# Shaping a minibinder interface on an RsbRD N-terminal domain protein

A histidine projects from a long helix of the target, offering both a flat ring to pack against and nitrogen atoms for hydrogen bonds. Around it, hydrophobic and charged side chains form an elongated binding site. The target is a bacterial RsbT co-antagonist protein RsbRD N-terminal domain-containing protein, and the sequence used may represent a single domain of it.

Target sequence: MAAKKSASAAIPPKERERFEECVAGIRSFLELWTQFYWAFRHAFLGEPVTSQSEYQFLQMKSEVARRHQFLFEQLGDLYINGGLLTDLLRMIVNLEKVSKTQKDNYHKIEKFWHMVFLNLQDTLISIQFRLDQEDKQ

The starting design, an 82-residue minibinder: NKYRFYREFLKFAKSFLNSDDDSEPDLKELLKKAKKLFEEHGDDGAEEIIEAFEEFEKDNGDDYADRLDLITIIAQLLMRRL

None of these binders has been made or assayed, so every structure and outcome is computed.

Binder helix 1 follows the target helix from K111 to D132, with binder R7 and K14 both pairing with target D122. Binder helix 4 lies beside the histidine, target H114, and reaches across to target Y37 and R41. Each trial applies several substitutions to the best design so far, called the parent. Because they arrive together, explanations of their individual effects are inferences.

## Helices 1 and 4 of the binder

Trial 1 introduces L10S+K14Y+Y64I+D69K, and computed binding goes down sharply. The variant cannot be placed reliably on the target, so only the old contacts offer clues. Binder K14 loses the charge that pairs with target D122, position 69 takes the same charge as its partner, target R41, and serine offers little to replace leucine against target L118.

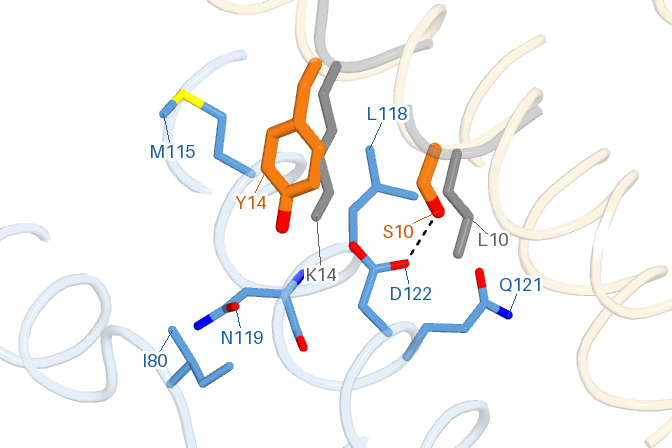
Binder K14Y and L10S near target L118, N119 and D122, with old side chains gray, new ones orange and target residues blue. Here and below, any dashes link polar atoms that lie close in one sampled model; the text follows the consensus of the predictions, so the two can differ.

In trial 2, Y3L+L17M+D69Q scores below the parent. Binder L3 keeps the packing of the tyrosine but has no hydroxyl to bond with target D132. The neutral Q69 rests against target W38, giving up the hydrogen bond to target Y37 and the salt bridge to R41. These polar losses probably matter.

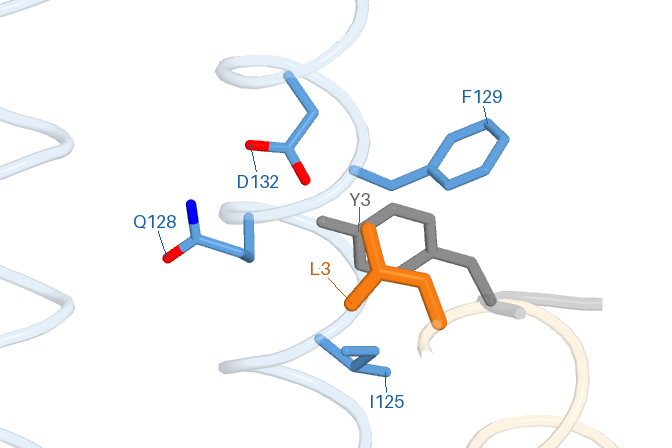
Binder Y3L beside target I125, Q128, F129 and D132.

With R7K+L17V+A65S, in trial 3, the modelled interaction gets stronger. Binder K7 preserves the salt bridge to target D122 and adds a hydrogen bond to target S126. Binder S65 bonds to target E110, which alanine only grazes. The smaller V17 still lies against target K111, H114 and M115, though without the backbone bond to K111. The new hydrogen bonds plausibly outweigh that loss, and all three substitutions pass into the new parent.

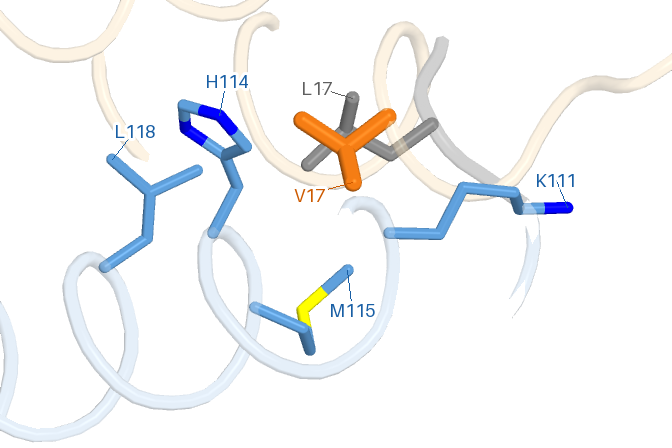
Binder L17V among target K111, H114, M115 and L118.

## Around target H114 and D122

Trial 4, Y3H+V17I+L68F+L82V, is inferior by the score. Binder H3 retains the bond to target D132, but its smaller ring leaves target I125, while F68 shifts from target E110 to K111. Binder I17 gains target L118, and V82 reaches target R27 and Q128, apparently without compensating.

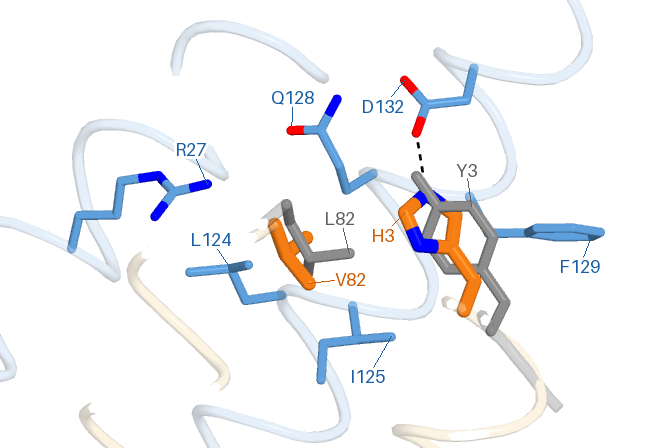
Binder Y3H and L82V with target R27, I125, Q128, F129 and D132.

The substitutions of trial 5, L10I+L68F+D69E+Q76L, are together expected to hurt binding. Binder E69 keeps the salt bridge to target R41 but loses the hydrogen bonds that aspartate makes to target Y37 and H114, suggesting that length matters here as well as charge. Binder I10 also leaves target Q121, and the bond between binder S65 and target E110 disappears.

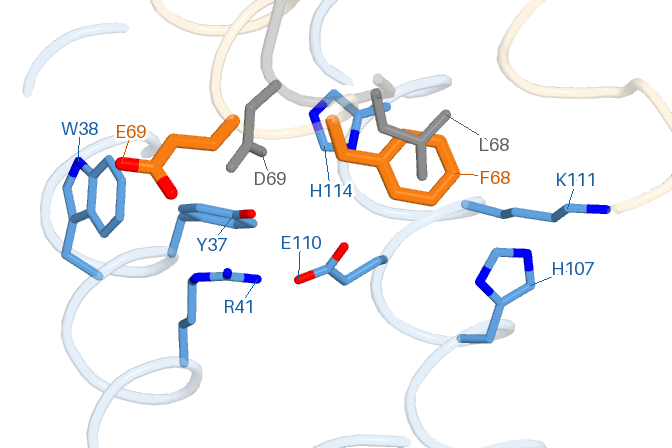
Binder L68F and D69E near target Y37, R41, E110 and H114.

K14A+N18H+L68I, in trial 6, scores far below the parent. Binder K14 lays its aliphatic stem across target M115 and L118 and presents its amine to N119 and D122, whereas alanine merely brushes L118. Isoleucine at binder position 68, branched closer to the backbone than leucine, almost loses touch with target E110 and H114. New packing between binder H18 and target M115 seems a poor exchange.

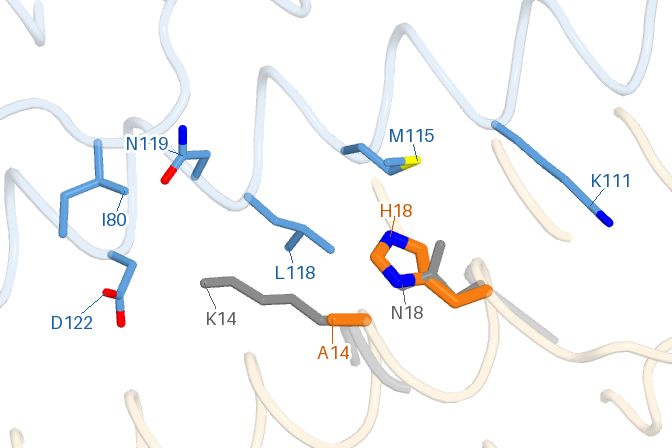
Binder K14A and N18H with target K111, M115, L118, N119 and D122.

Trial 7 makes L10Y+N18P+D20E+D69E, and the modelled interaction gets much weaker. Both acidic replacements conserve charge, yet binder E20 loses the salt bridge to target K111, and E69 again forfeits the bonds to target Y37 and H114. Binder Y10 trades target D122 for L118. Although P18 gains a backbone bond to target K111, proline may strain the end of helix 1.

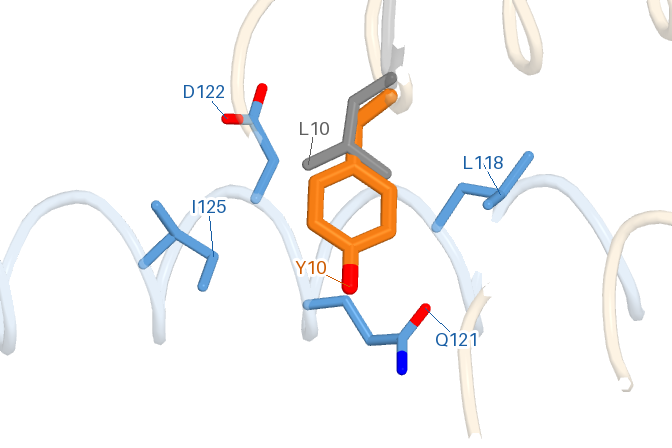
Binder L10Y facing target L118, Q121, D122 and I125.

For Y3L+L10F+K14H+L68F, trial 8, computed binding drops steeply, and no dependable model of the complex emerges. A mostly neutral histidine is unlikely to replace lysine opposite target D122, leucine cannot bond to target D132, and the added phenyl rings may crowd spaces that leucines fill in the parent.

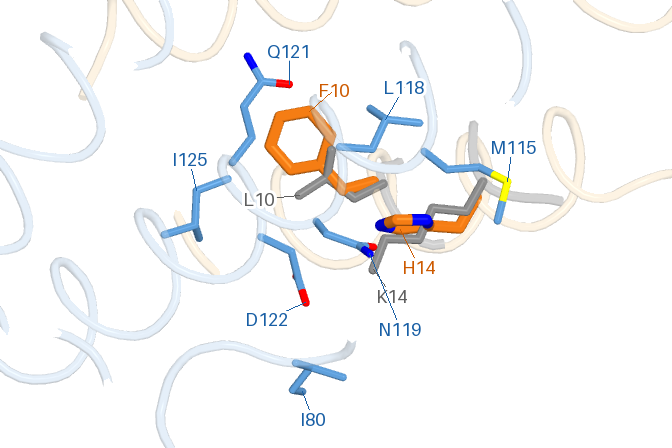
Binder K14H and L10F near target L118, N119, Q121 and D122.

## The rim and the charged side chains

In trial 9, A13Y+D20N+L82F is far inferior by the score. Binder N20 lacks the charge for a salt bridge with target K111, and F82 exchanges packing on target I125 for a backbone bond to target R27. Despite its bulk, binder Y13 reaches only target L118, as alanine does. It may push the partners apart, since helix 4 also loses contacts with target H114 and F117.

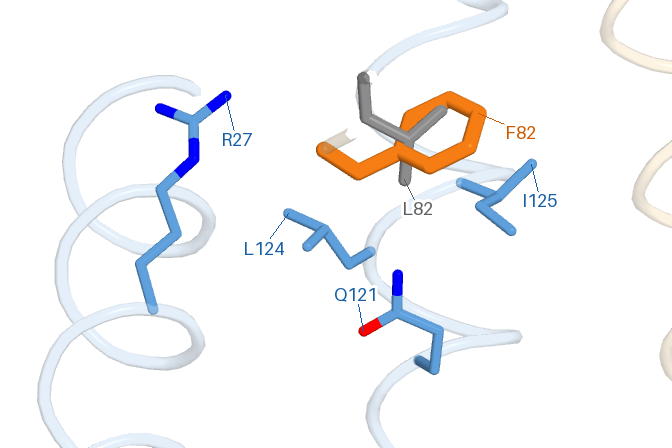
Binder L82F near target R27, L124 and I125, with the old binder laid onto the new pose.

V17T+N18Y+Y64R+M79F weakens the modelled interaction in trial 10. Binder T17, a polar counterpart of valine, only skims the patch around target M115, and R64 abandons the contacts of tyrosine with target H107 and K111. Binder F79 leaves target I125 while gaining R27 and L30, and Y18 engages target K111 and M115. These additions at the rim appear not to repay the lost packing.

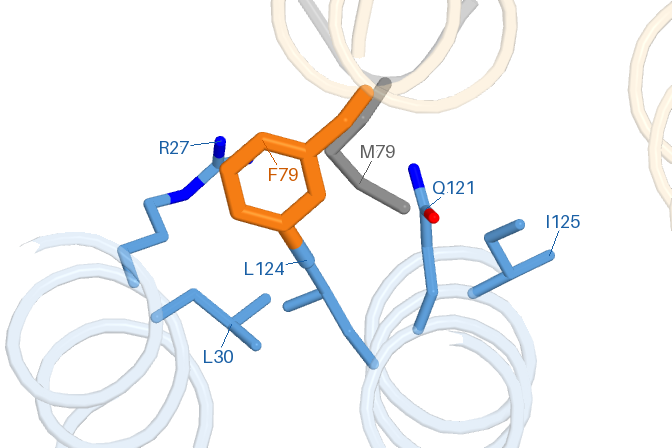
Binder M79F among target R27, L30, Q121, L124 and I125.

Trial 11 combines L10E+A13R+D69I+Q76E and scores far below the parent. Its binding geometry is too uncertain to read. Judging from the parent, it brings charges up against the hydrophobic target residues F117, L118 and I125, where shedding water would be costly, and removes the carboxylate that pairs with target R41.

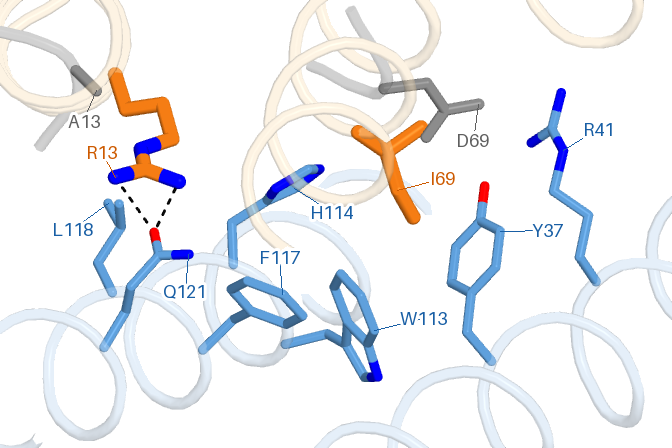
Binder D69I and A13R with target Y37, R41, H114, F117 and L118.

K7E+K14E+S65Q, in trial 12, is expected to hurt binding greatly. Again there is no trustworthy pose, but electrostatics suggests a reason: both binder lysines that flank target D122 become acidic, turning attraction into repulsion. Whether binder Q65 could keep the bond that serine makes to target E110 is unknown.

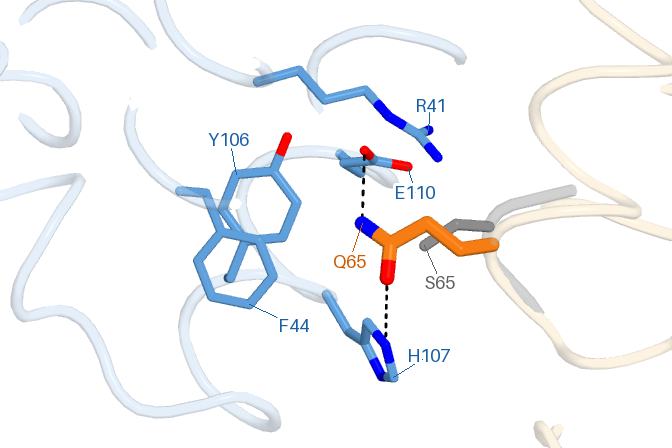
Binder S65Q near target R41, H107 and E110.

With Y3E+M79K+L82N, trial 13, computed binding goes down. All three original side chains rest on target I125, and none of the replacements does. Binder E3 retains only target F129, N82 finds no lasting partner, and K79 brings a positive charge close to target R27. Uncovering this hydrophobic end of the site is a likely cost.

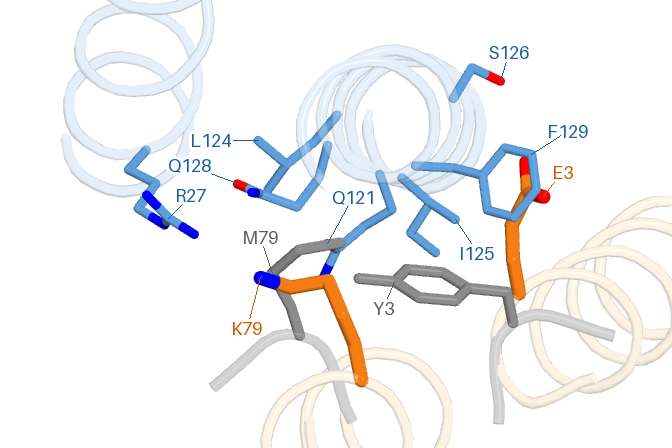
Binder M79K and Y3E with target R27, L124, I125 and F129.

## Target F117, Q121 and their neighbours

Trial 14 makes G42K+T72S+Q76N+M79S, and computed binding goes up. Binder N76 stays against target F117 and gains a hydrogen bond to target Q121. Binder S79 bonds to the same glutamine, in place of methionine packing on target Q121, L124 and I125. An amide can both donate and accept hydrogen bonds, so short polar partners may suit it well. Binder S72 keeps target H114 and F117 while releasing W113, and position 42 has no steady target contact before or after. All four substitutions are carried forward as the new parent.

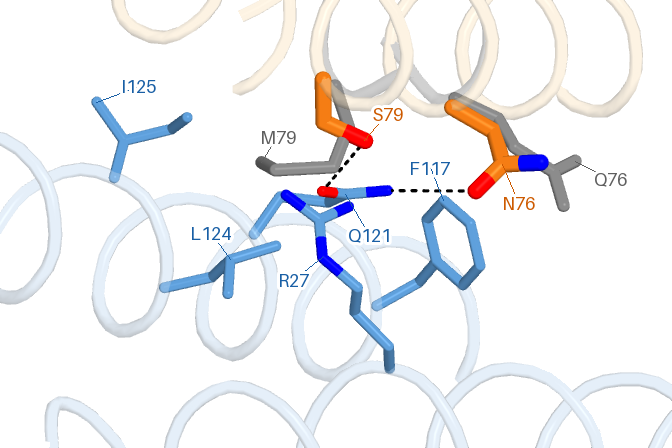
Binder M79S and Q76N beside target F117, Q121, L124 and I125.

In trial 15, Y3F+S65R+L68T+S79D scores far below this parent. Binder F3 packs as tyrosine does but cannot bond to target D132. Binder R65 and T68 both lose target E110, and the arginine approaches the like charge of target R41. Although binder D79 forms a salt bridge with target R27, neither it nor N76 now hydrogen-bonds to target Q121.

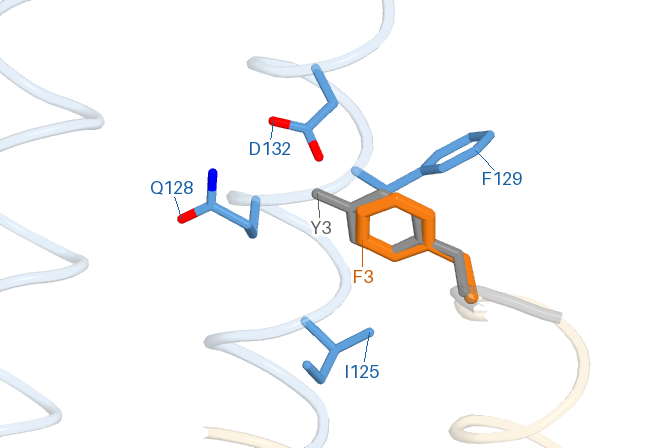
Binder Y3F against target I125, Q128, F129 and D132.

K14R+S72N+S79D+L82P, trial 16, makes the modelled interaction much weaker. Binder R14 preserves the polar links to target N119 and D122 but not the packing of lysine on M115 and L118. Binder N72 loses its hold on target H114 and F117, and P82 leaves target I125. Binder D79 again swaps the bond to target Q121 for a salt bridge with R27.

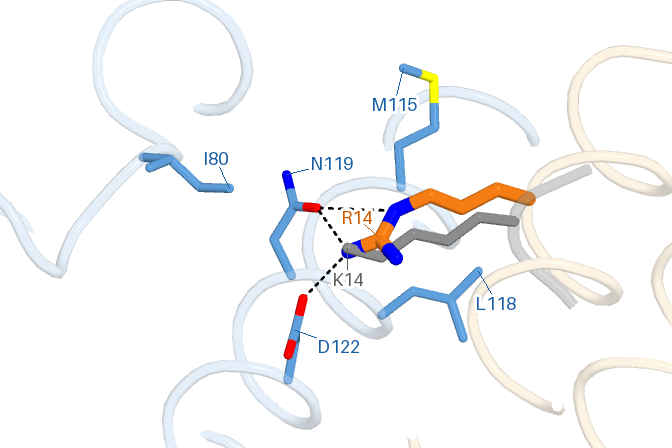
Binder K14R with target M115, L118, N119 and D122.

Trial 17, K14Q+N76R+R80Y, is inferior by the score. Binder Q14 keeps only target L118, losing both the salt bridge and the hydrogen bond of lysine, while R76 remains on target F117 but no longer bonds to Q121. Closer packing between binder Y80 and target R27 does not appear to make up the difference.

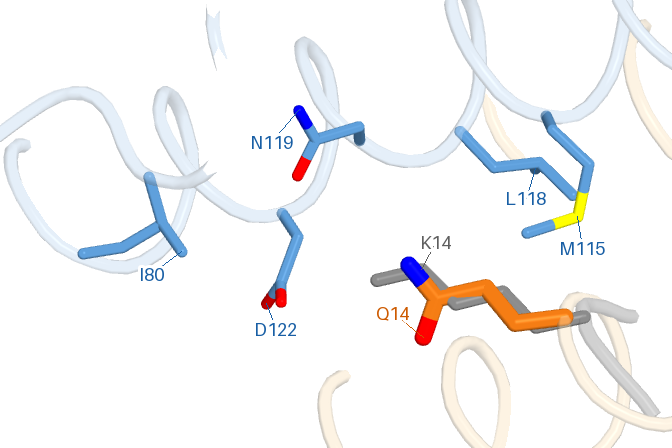
Binder K14Q near target M115, L118, N119 and D122.

With A13N+L68I+L82F, in trial 18, computed binding falls a long way. Binder I68 withdraws from target E110 and H114, echoing trial 6, and further along helix 4, S72 leaves target F117 and N76 loses its bond to target Q121. Binder N13 still touches target L118, and F82 keeps target I125 while adding R27 and Q128. The losses therefore point to a poorly seated helix 4.

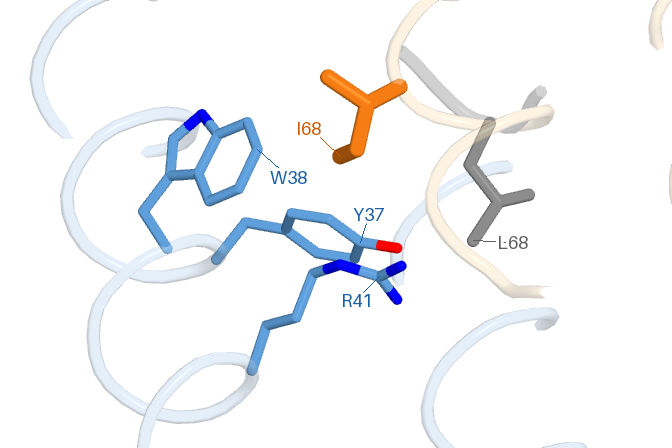
Binder L68I near target Y37, W38 and R41, with the old binder laid onto the new pose.

## The interface as a whole

The best design is that of trial 14. It carries R7K+L17V+G42K+A65S+T72S+Q76N+M79S, its predicted binding is far above that of the starting design, and its interface is modelled with confidence.

Final sequence: NKYRFYKEFLKFAKSFVNSDDDSEPDLKELLKKAKKLFEEHKDDGAEEIIEAFEEFEKDNGDDYSDRLDLISIIANLLSRRL

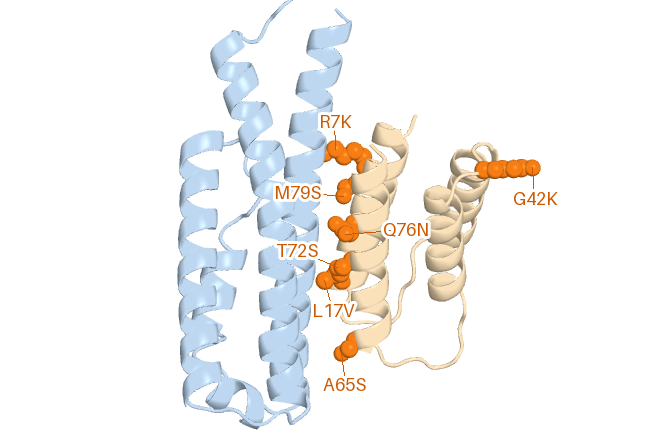
The final complex, with the target pale blue, the binder pale orange and side chains that differ from the start as orange spheres.

On binder helix 1, the predictions favor lysines at positions 7 and 14, flanking target D122. Lysine 14 combines charge, hydrogen bonding and packing, and every set of substitutions that replaces it scores lower, even with arginine. Binder Y3 supplies a ring for target I125 and F129 and a hydroxyl for D132. Compact nonpolar side chains are preferred at binder L10, A13 and V17, followed by a short acid, D20, for target K111.

On binder helix 4, the predictions favor L68 against target H114 and D69 between target Y37, R41 and H114, with binder D66 also pairing with R41. Small polar side chains line much of the remaining face: binder S65 for target E110, S72 for target H114, and N76 and S79 for target Q121. Just beyond the helix, binder L82 helps cover target I125.

The predictions disfavor removing or reversing the charges opposite target D122, R41 and K111, lengthening binder D20 or D69, enlarging binder positions 10 and 13, and placing β-branched or aromatic residues at position 68. New contacts with target R27 appear only in lower-scoring designs. Since no substitution is tried alone, these preferences describe combinations, and they point to side chains that match their target partners in length as well as chemistry.